# Side-chain swaps in an antibody Fv against an Entotheonella DUF1893 protein

Target, a DUF1893 domain-containing protein from Entotheonella (possibly one domain of it): MNESTLTMLRDGVPIFTSYGNWLHPLFELEDYLAEHPVQPEHLVLQDKIIGKAAALLINRLEFRTVKVGILSRPGEVVLKSHGIDYTYGQIVTWQDTYRKLALNYDRLPEIRKGGHV

Starting Fv: VH: EVQLQESGPSLVKPSQTLSLTCSVTGDSNTSRYRSWIRKFPGNKLEYMGYIKYSHSTRYHPSLKSRISITRDTSKNQYYLQLNSVTTEDTATYYCARPRKGYWGQGTSVTVSS VL: DIVLTQSPATLSVTPGDSVSLSCRASQSILGALHWYQQKSHESPRLLIKYAGSSLSGIPSRFSGSGSGTDFTLSINSVETEDFGMYFCQQTMGKPWTFGGGTKLEIK

Predicted starting complex, target first:
Amino acid sequence: MNESTLTMLRDGVPIFTSYGNWLHPLFELEDYLAEHPVQPEHLVLQDKIIGKAAALLINRLEFRTVKVGILSRPGEVVLKSHGIDYTYGQIVTWQDTYRKLALNYDRLPEIRKGGHV
Amino acid sequence: EVQLQESGPSLVKPSQTLSLTCSVTGDSNTSRYRSWIRKFPGNKLEYMGYIKYSHSTRYHPSLKSRISITRDTSKNQYYLQLNSVTTEDTATYYCARPRKGYWGQGTSVTVSS
Amino acid sequence: DIVLTQSPATLSVTPGDSVSLSCRASQSILGALHWYQQKSHESPRLLIKYAGSSLSGIPSRFSGSGSGTDFTLSINSVETEDFGMYFCQQTMGKPWTFGGGTKLEIK
Repeated sequence: MNESTLTMLRDGVPIFTSYGNWLHPLFELEDYLAEHPVQPEHLVLQDKIIGKAAALLINRLEFRTVKVGILSRPGEVVLKSHGIDYTYGQIVTWQDTYRKLALNYDRLPEIRKGGHV
Repeated sequence: EVQLQESGPSLVKPSQTLSLTCSVTGDSNTSRYRSWIRKFPGNKLEYMGYIKYSHSTRYHPSLKSRISITRDTSKNQYYLQLNSVTTEDTATYYCARPRKGYWGQGTSVTVSS
Repeated sequence: DIVLTQSPATLSVTPGDSVSLSCRASQSILGALHWYQQKSHESPRLLIKYAGSSLSGIPSRFSGSGSGTDFTLSINSVETEDFGMYFCQQTMGKPWTFGGGTKLEIK
């Protein structure tokens, strides 16, 4: 039961949980949101690690509140620039101790906000 | 199981409005996005747009001035209107939720005098 | 618009060959790329979503890879039922777009 990488909460109660790595939990969450009548702007997203790519996807999914374990500085820039409320356990530079896909994607070009269909 | 079925005319004259219906069975209409996609002669696919449960829509920019997607939740149906058609709108039209793997059989529409 | 360029346009192979189909995006789409197969007289069939996620009911000979701008669909040991059109689709940026397709045909 440890190793959850992403959880979406309604009033403190998990309603979606993923154990996938890198960006896959956010893609799984996108599929979940397409199937369920939930409004991400009223929910809390808890994510173990957020880099730039993950932060861009989180904004694309219209989340407004995020709790992060480990946040990269490029990820923080994205969250701040889109007005997303966030808390974190630690902040790291892009090249600190993590090489997970989400942090490795921090150097990708800026991605325009996408839609869901 | 989940079934989507397109219905409407197979022949439309230029300058008229193309109207298609997608009938949905086995899939809840209340919480799901509904899409229209078309395939032109020559196998080019175009994502035309979608409608959300909230009736909010999003359209391909090239179609925005002439397309309307609407839904009727009580009938489990959703609709495509494409105004002012030309021969370049000749295509097979699909209603779909493509990333769930749900596609209608497609309906062939020819725009011709 | 994000343009997806598929290559080659046509791929002629003998059953049993292994092949790779390319899809290249004009800008990064991270992993928001999906692969479809369409055989003659059929609706498109979803093969792979999110670059490499396998789907129930899809033969294991189909696999996807790539991220960013360069993506590949691989078919190990092509079978006769695999001939047809293959399309990639991106869902990262609006409007969502499809590639021009690759036709897989018998040599």

Antibody residues are marked HC for the heavy chain and LC for the light chain, numbered sequentially along each. Residues without a chain label belong to the target. All structures and binding effects here, however plausible, are computed and have not been measured.

The site is largely helical. One stretch presents Phe27 and the acidic Glu30, Asp31 and Glu35, then runs into a loop at His36 and Pro37. Another offers Ala53, Leu57 and Arg60. In the starting model, the heavy chain brings basic side chains to the acidic residues, while the light chain covers Phe27, Leu57 and Arg60 and also reaches Glu30 and Asp31. Each candidate makes one swap in the template, meaning the best design so far.

## LC Tyr50 to Met

Predicted affinity following LC Tyr50 to Met, in CDR-L2, turns out lower. The tyrosine rests against Phe27 and Asp31 and hydrogen-bonds to Glu30 and Asp31. Methionine keeps some hydrophobic bulk but has neither ring nor hydroxyl, and the candidate finds no reliable pose. The starting design remains the template.

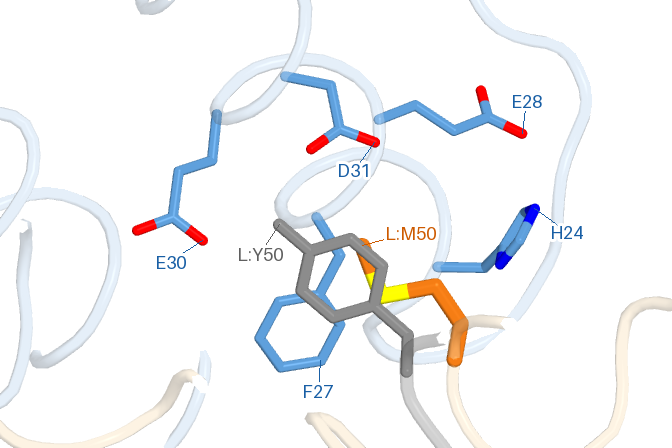
LC Tyr50 to Met beside Phe27, Glu30 and Asp31, with the old side chain gray, the new one orange and target residues blue. Here and below, any dashes link polar atoms that lie close in one sampled model; a bond that most other predictions lack is treated as absent in the text.

## LC Tyr50 to Gln

Incorporating LC Tyr50 to Gln is expected to reduce affinity. Glutamine could in principle donate hydrogen bonds to the same carboxylates, yet this complex cannot be placed with confidence either. With both a nonpolar and a polar replacement set aside, the likely lesson is that tyrosine supplies a combination: a flat face for Phe27 and a donor held near the acids.

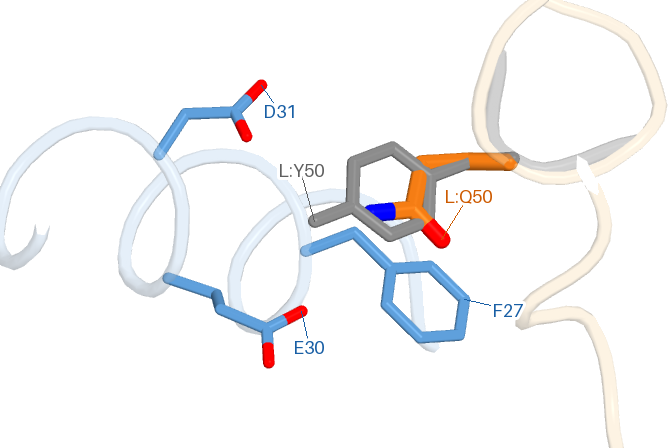
LC Tyr50 to Gln, laid onto the earlier pose, with Phe27, Glu30 and Asp31.

## LC Leu30 to Gln

Applied to this binder, LC Leu30 to Gln in CDR-L1 is predicted to be detrimental to binding. The leucine nestles among Leu23, Ala53, Leu57 and Tyr105, a mostly nonpolar patch. Glutamine gives no dependable pose, plausibly because burying an amide there costs it its water without offering good partners in return. The leucine stays.

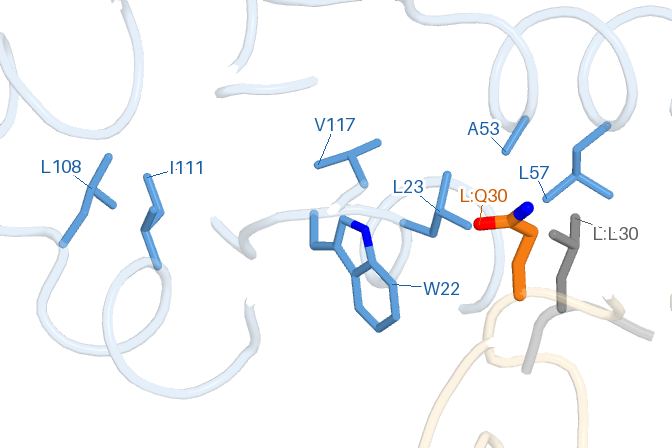
LC Leu30 to Gln among target residues including Leu23, Ala53 and Leu57.

## LC Gly31 to Ala

The modelled interaction made by the LC Gly31 to Ala variant keeps roughly the strength of the template. This CDR-L1 glycine only grazes Phe27, whereas alanine sets its methyl against both Trp22 and Phe27. The pose also moves, and the extra contact brings no clear benefit, so the swap is not kept.

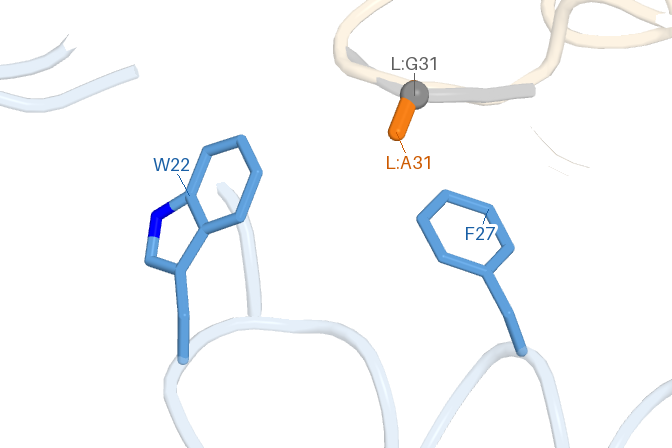
LC Gly31 to Ala near Trp22 and Phe27, with the old binder laid onto the new pose.

## HC Ser31 to Lys

With HC Ser31 to Lys in CDR-H1, the binder is predicted to hold the target more tightly. The serine leans on Pro37; in the shifted pose, the lysine just brushes Ala34, Glu35 and His36. Such light contact explains little, though a positive charge beside Glu35 is a reasonable source of the gain. This candidate becomes the template.

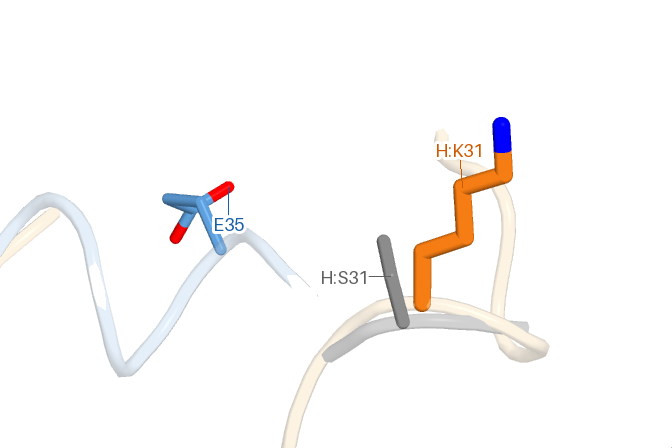
HC Ser31 to Lys near Glu35, with the old binder laid onto the new pose.

## LC Met92 to Phe

In terms of predicted binding, LC Met92 to Phe in CDR-L3 is a large step backward from the template. The methionine lies against Leu57 and Arg60, and its backbone hydrogen-bonds to Arg60. With phenylalanine, no convincing pose emerges. Both are hydrophobic, so shape is the likelier problem: a slender chain can bend where a rigid ring cannot. The swap is dropped.

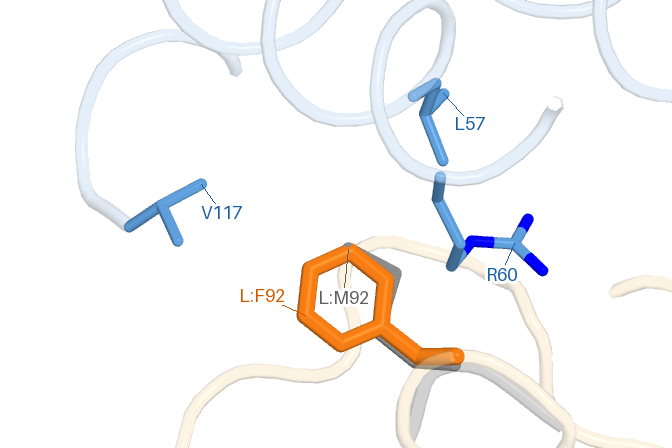
LC Met92 to Phe with Leu57, Arg60 and Val117.

## HC Arg99 to Pro

Computed affinity following HC Arg99 to Pro, in CDR-H3, turns out higher. The arginine's salt bridge to Glu30 disappears, the proline makes only glancing contact with Ala34, and HC Lys100 stops resting on Glu35 as the pose shifts. These contacts do not account for the gain. Proline may stiffen the loop or permit a better overall seating, but that is conjecture. The swap joins HC Lys31 in the template.

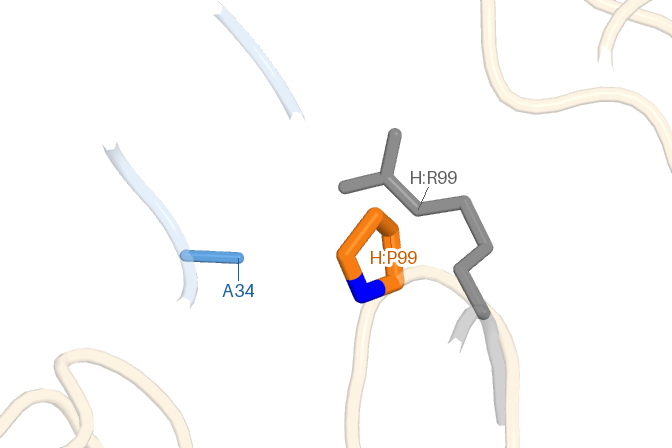
HC Arg99 to Pro near Ala34, with the old binder laid onto the new pose.

## HC Arg32 to Gly

Incorporating HC Arg32 to Gly in CDR-H1 is predicted to reduce affinity. In the current template, the arginine lies along Leu33 and Pro40 and shares a backbone-to-backbone hydrogen bond with Ala34. Glycine keeps that bond but gives up the packing.

The pose moves too, costing the contact of HC Thr30 with Pro37 and the salt bridges from HC Lys31 to Glu35 and HC Lys52 to Glu62. The long arginine side chain thus appears to brace its neighbours, and it is retained.

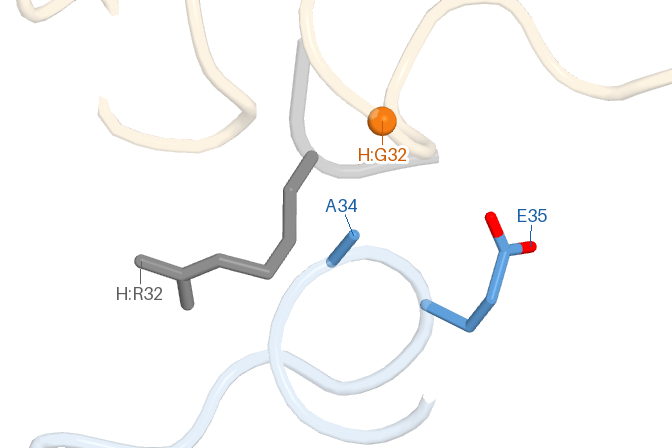
HC Arg32 to Gly near Ala34 and Glu35, with the old binder laid onto the new pose.

## LC Gly52 to Thr

Applied to this binder, LC Gly52 to Thr is predicted to be about neutral. Neither residue makes lasting contact with the target, so this CDR-L2 position seems to accept a branched side chain without using it. The template is unchanged.

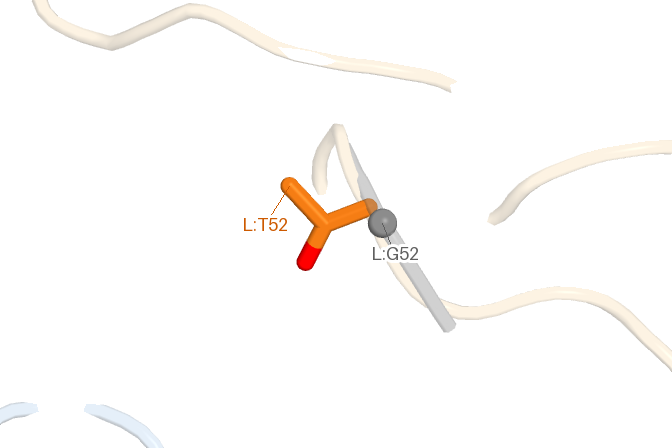
LC Gly52 to Thr, with no target residue close enough to draw.

## LC Thr91 to Tyr

The modelled interaction made by the LC Thr91 to Tyr variant loses strength against the template. This CDR-L3 threonine hydrogen-bonds to Arg60 through both backbone and side chain. Tyrosine keeps only the backbone bond, and neighbouring LC Met92 loses its own backbone bond to Arg60.

HC Pro99 gains packing on Ala34 and HC Lys100 on Glu35, but evidently not enough to compensate. A hydroxyl close to the backbone probably suits Arg60 better than one at the end of a ring, and the threonine stays.

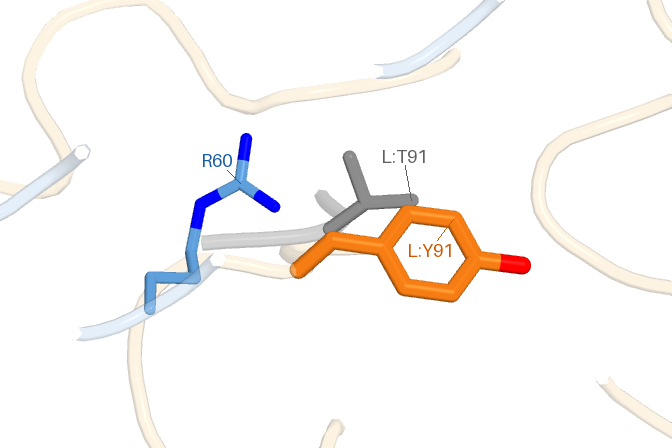
LC Thr91 to Tyr beside Arg60.

## LC Ser28 to Asp

With LC Ser28 to Asp in CDR-L1, the binder is expected to hold the target much as the template does. Neither serine nor aspartate engages the target consistently in this comparison, so the new charge finds no steady partner. LC Tyr50 loses its packing on Asp31, with no apparent cost. The swap is not carried forward.

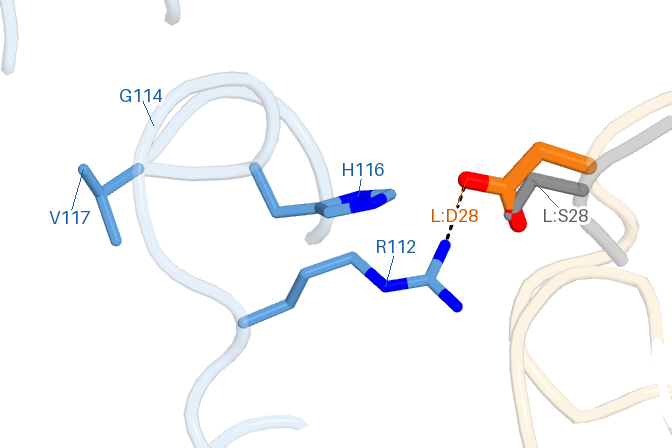
LC Ser28 to Asp with Arg112, Gly114, His116 and Val117.

## LC Ala32 to Val

In terms of predicted binding, LC Ala32 to Val in CDR-L1 is an improvement over the template. Alanine scarcely reaches Phe27 and Arg60, while valine presses against both. Its branched side chain likely fills spare room between the aromatic ring and the arginine, outweighing the loss of LC Tyr50's packing on Asp31. The template now carries HC Lys31, HC Pro99 and LC Val32.

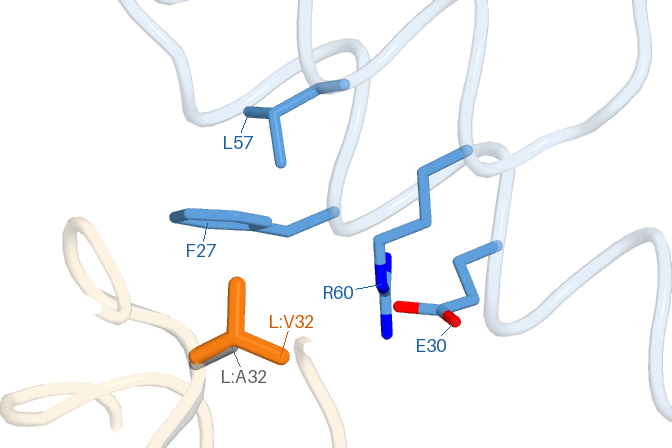
LC Ala32 to Val among Phe27, Glu30, Leu57 and Arg60.

## LC Gly31 to Ala, beside LC Val32

Predicted affinity following LC Gly31 to Ala on this template turns out essentially unchanged. The methyl again turns a faint touch on Phe27 into real packing, but LC Tyr50 loses its hydrogen bond to Asp31, and the two effects may cancel. As before, the glycine is kept.

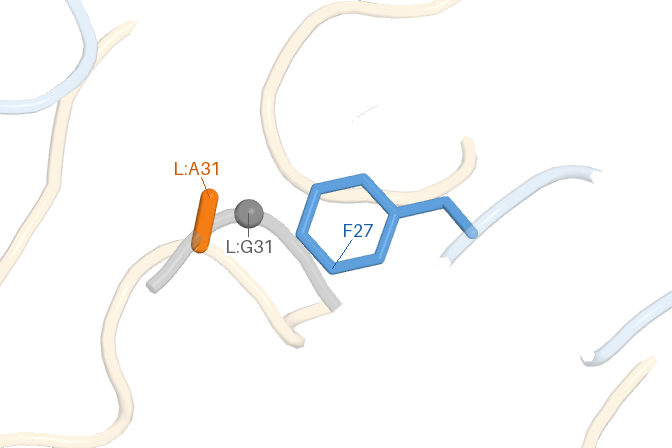
LC Gly31 to Ala beside Phe27.

## LC Lys49 to Ser

Incorporating LC Lys49 to Ser, a framework swap, is expected to reduce affinity sharply. The lysine forms a salt bridge with Asp31. Serine is short and uncharged, and in the altered pose it merely skims Arg10. Adjacent LC Tyr50 also loses its hydrogen bond to Asp31. Although outside the CDRs, the lysine appears to anchor the light chain on the acidic helix, and it remains.

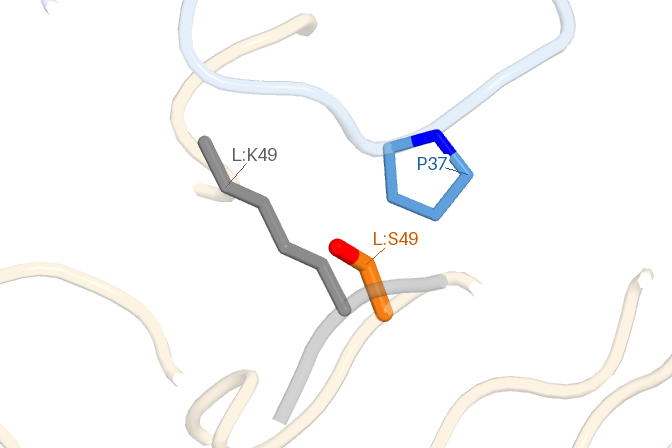
LC Lys49 to Ser with Pro37, the old binder laid onto the new pose.

## LC Met92 to His

Applied to this binder, LC Met92 to His is predicted to be strongly detrimental. The methionine's contacts with Leu57 and Arg60 give way to a complex with no well-defined arrangement. Histidine is smaller and more polar than phenylalanine yet fares similarly, which suggests that their shared feature, a rigid ring, fits poorly here. Methionine stays.

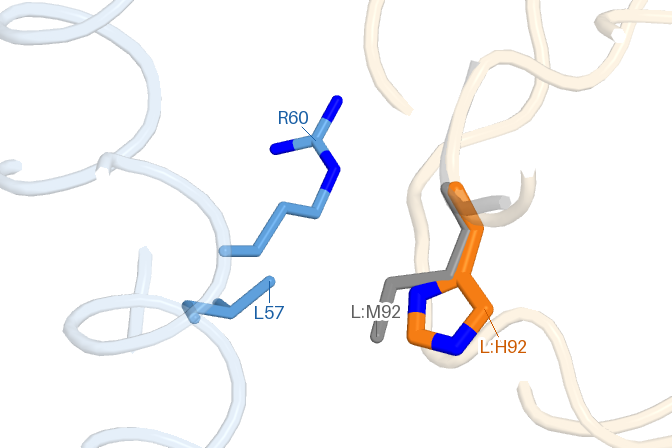
LC Met92 to His, laid onto the earlier pose, with Leu57 and Arg60.

## LC Val32 to Gly

The modelled interaction made by the LC Val32 to Gly variant loses a great deal of strength against the template. Packing on Phe27 and Arg60 dwindles to a trace of contact with Phe27, the pose shifts, and LC Thr91 loses its side-chain hydrogen bond to Arg60. Valine outperforms both alanine and glycine, consistent with a gap that needs filling, and is kept.

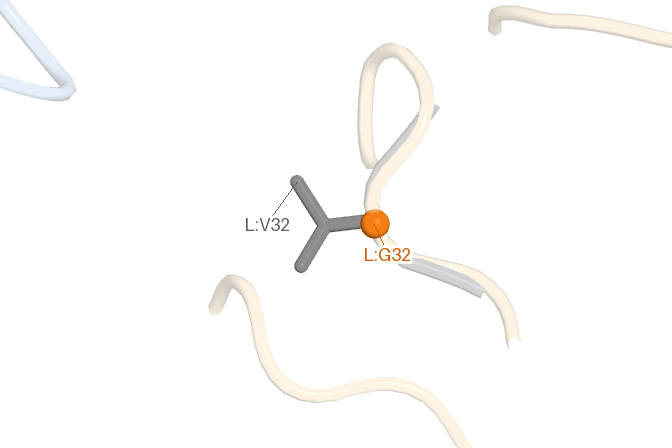
LC Val32 to Gly, with the old binder laid onto the new pose and no target residue close enough to draw.

## HC Thr30 to Trp

With HC Thr30 to Trp in CDR-H1, the binder is predicted to hold the target about as well as the template. The threonine has no persistent contact in this template, whereas tryptophan spreads over Glu35, His36 and Pro37, and HC Arg32 gains a salt bridge to Glu62. However, HC Tyr53 comes off Pro37 and LC Tyr50 loses its hydrogen bond to Asp31. The large ring seems to trade one set of contacts for another, and it is not adopted.

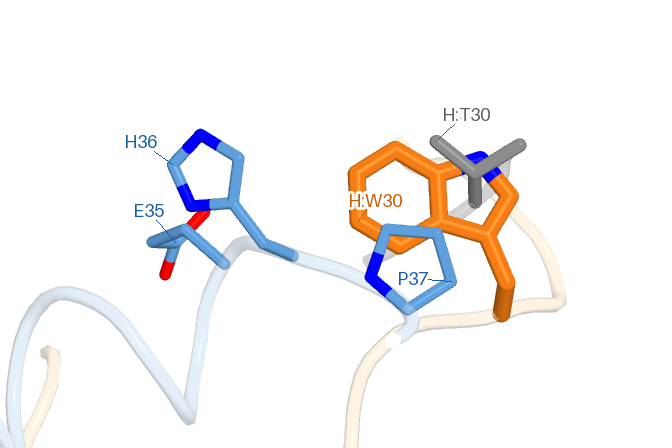
HC Thr30 to Trp with Glu35, His36 and Pro37.

## The resulting design

The best design combines HC Ser31 to Lys, HC Arg99 to Pro and LC Ala32 to Val. Its predicted binding is far better than that of the starting Fv, and its interface is modelled with confidence.

Final Fv: VH: EVQLQESGPSLVKPSQTLSLTCSVTGDSNTKRYRSWIRKFPGNKLEYMGYIKYSHSTRYHPSLKSRISITRDTSKNQYYLQLNSVTTEDTATYYCARPPKGYWGQGTSVTVSS VL: DIVLTQSPATLSVTPGDSVSLSCRASQSILGVLHWYQQKSHESPRLLIKYAGSSLSGIPSRFSGSGSGTDFTLSINSVETEDFGMYFCQQTMGKPWTFGGGTKLEIK

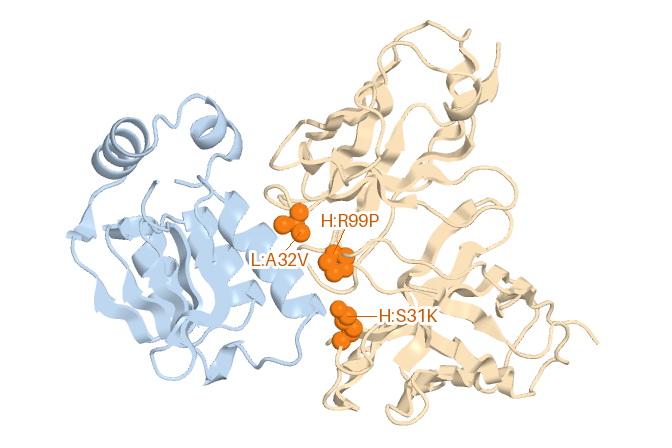
The whole final complex, with the target pale blue, the binder pale orange and the side chains that differ from the start as orange spheres.

## What this target wants from a binder

Around Phe27, Leu57 and Arg60, the predictions favor closely fitted light-chain side chains: a nonpolar leucine at LC 30 against Ala53 and Leu57, a compact branched valine at LC 32, and a flexible methionine at LC 92. Threonine at LC 91 suits Arg60, which also bonds to the backbone of LC 91 and LC 92.

Along the acidic helix, they favor well-placed cations and donors. LC Lys49 pairs with Asp31, and LC Tyr50 covers Phe27 while bonding to Glu30 and Asp31. HC Lys31 pairs with Glu35, as does the untested HC Arg97, and the long HC Arg32 lies over Leu33, Ala34 and Pro40. Positive charge is not favored everywhere, since proline is preferred to arginine at HC 99.

The models argue against rings at LC 91 or LC 92, a polar amide at LC 30, loss of the tyrosine at LC 50, and cutting back LC Val32, LC Lys49 or HC Arg32. The swaps tried at LC 28, LC 31, LC 52 and HC 30 are tolerated but bring no predicted gain, even where they add contact.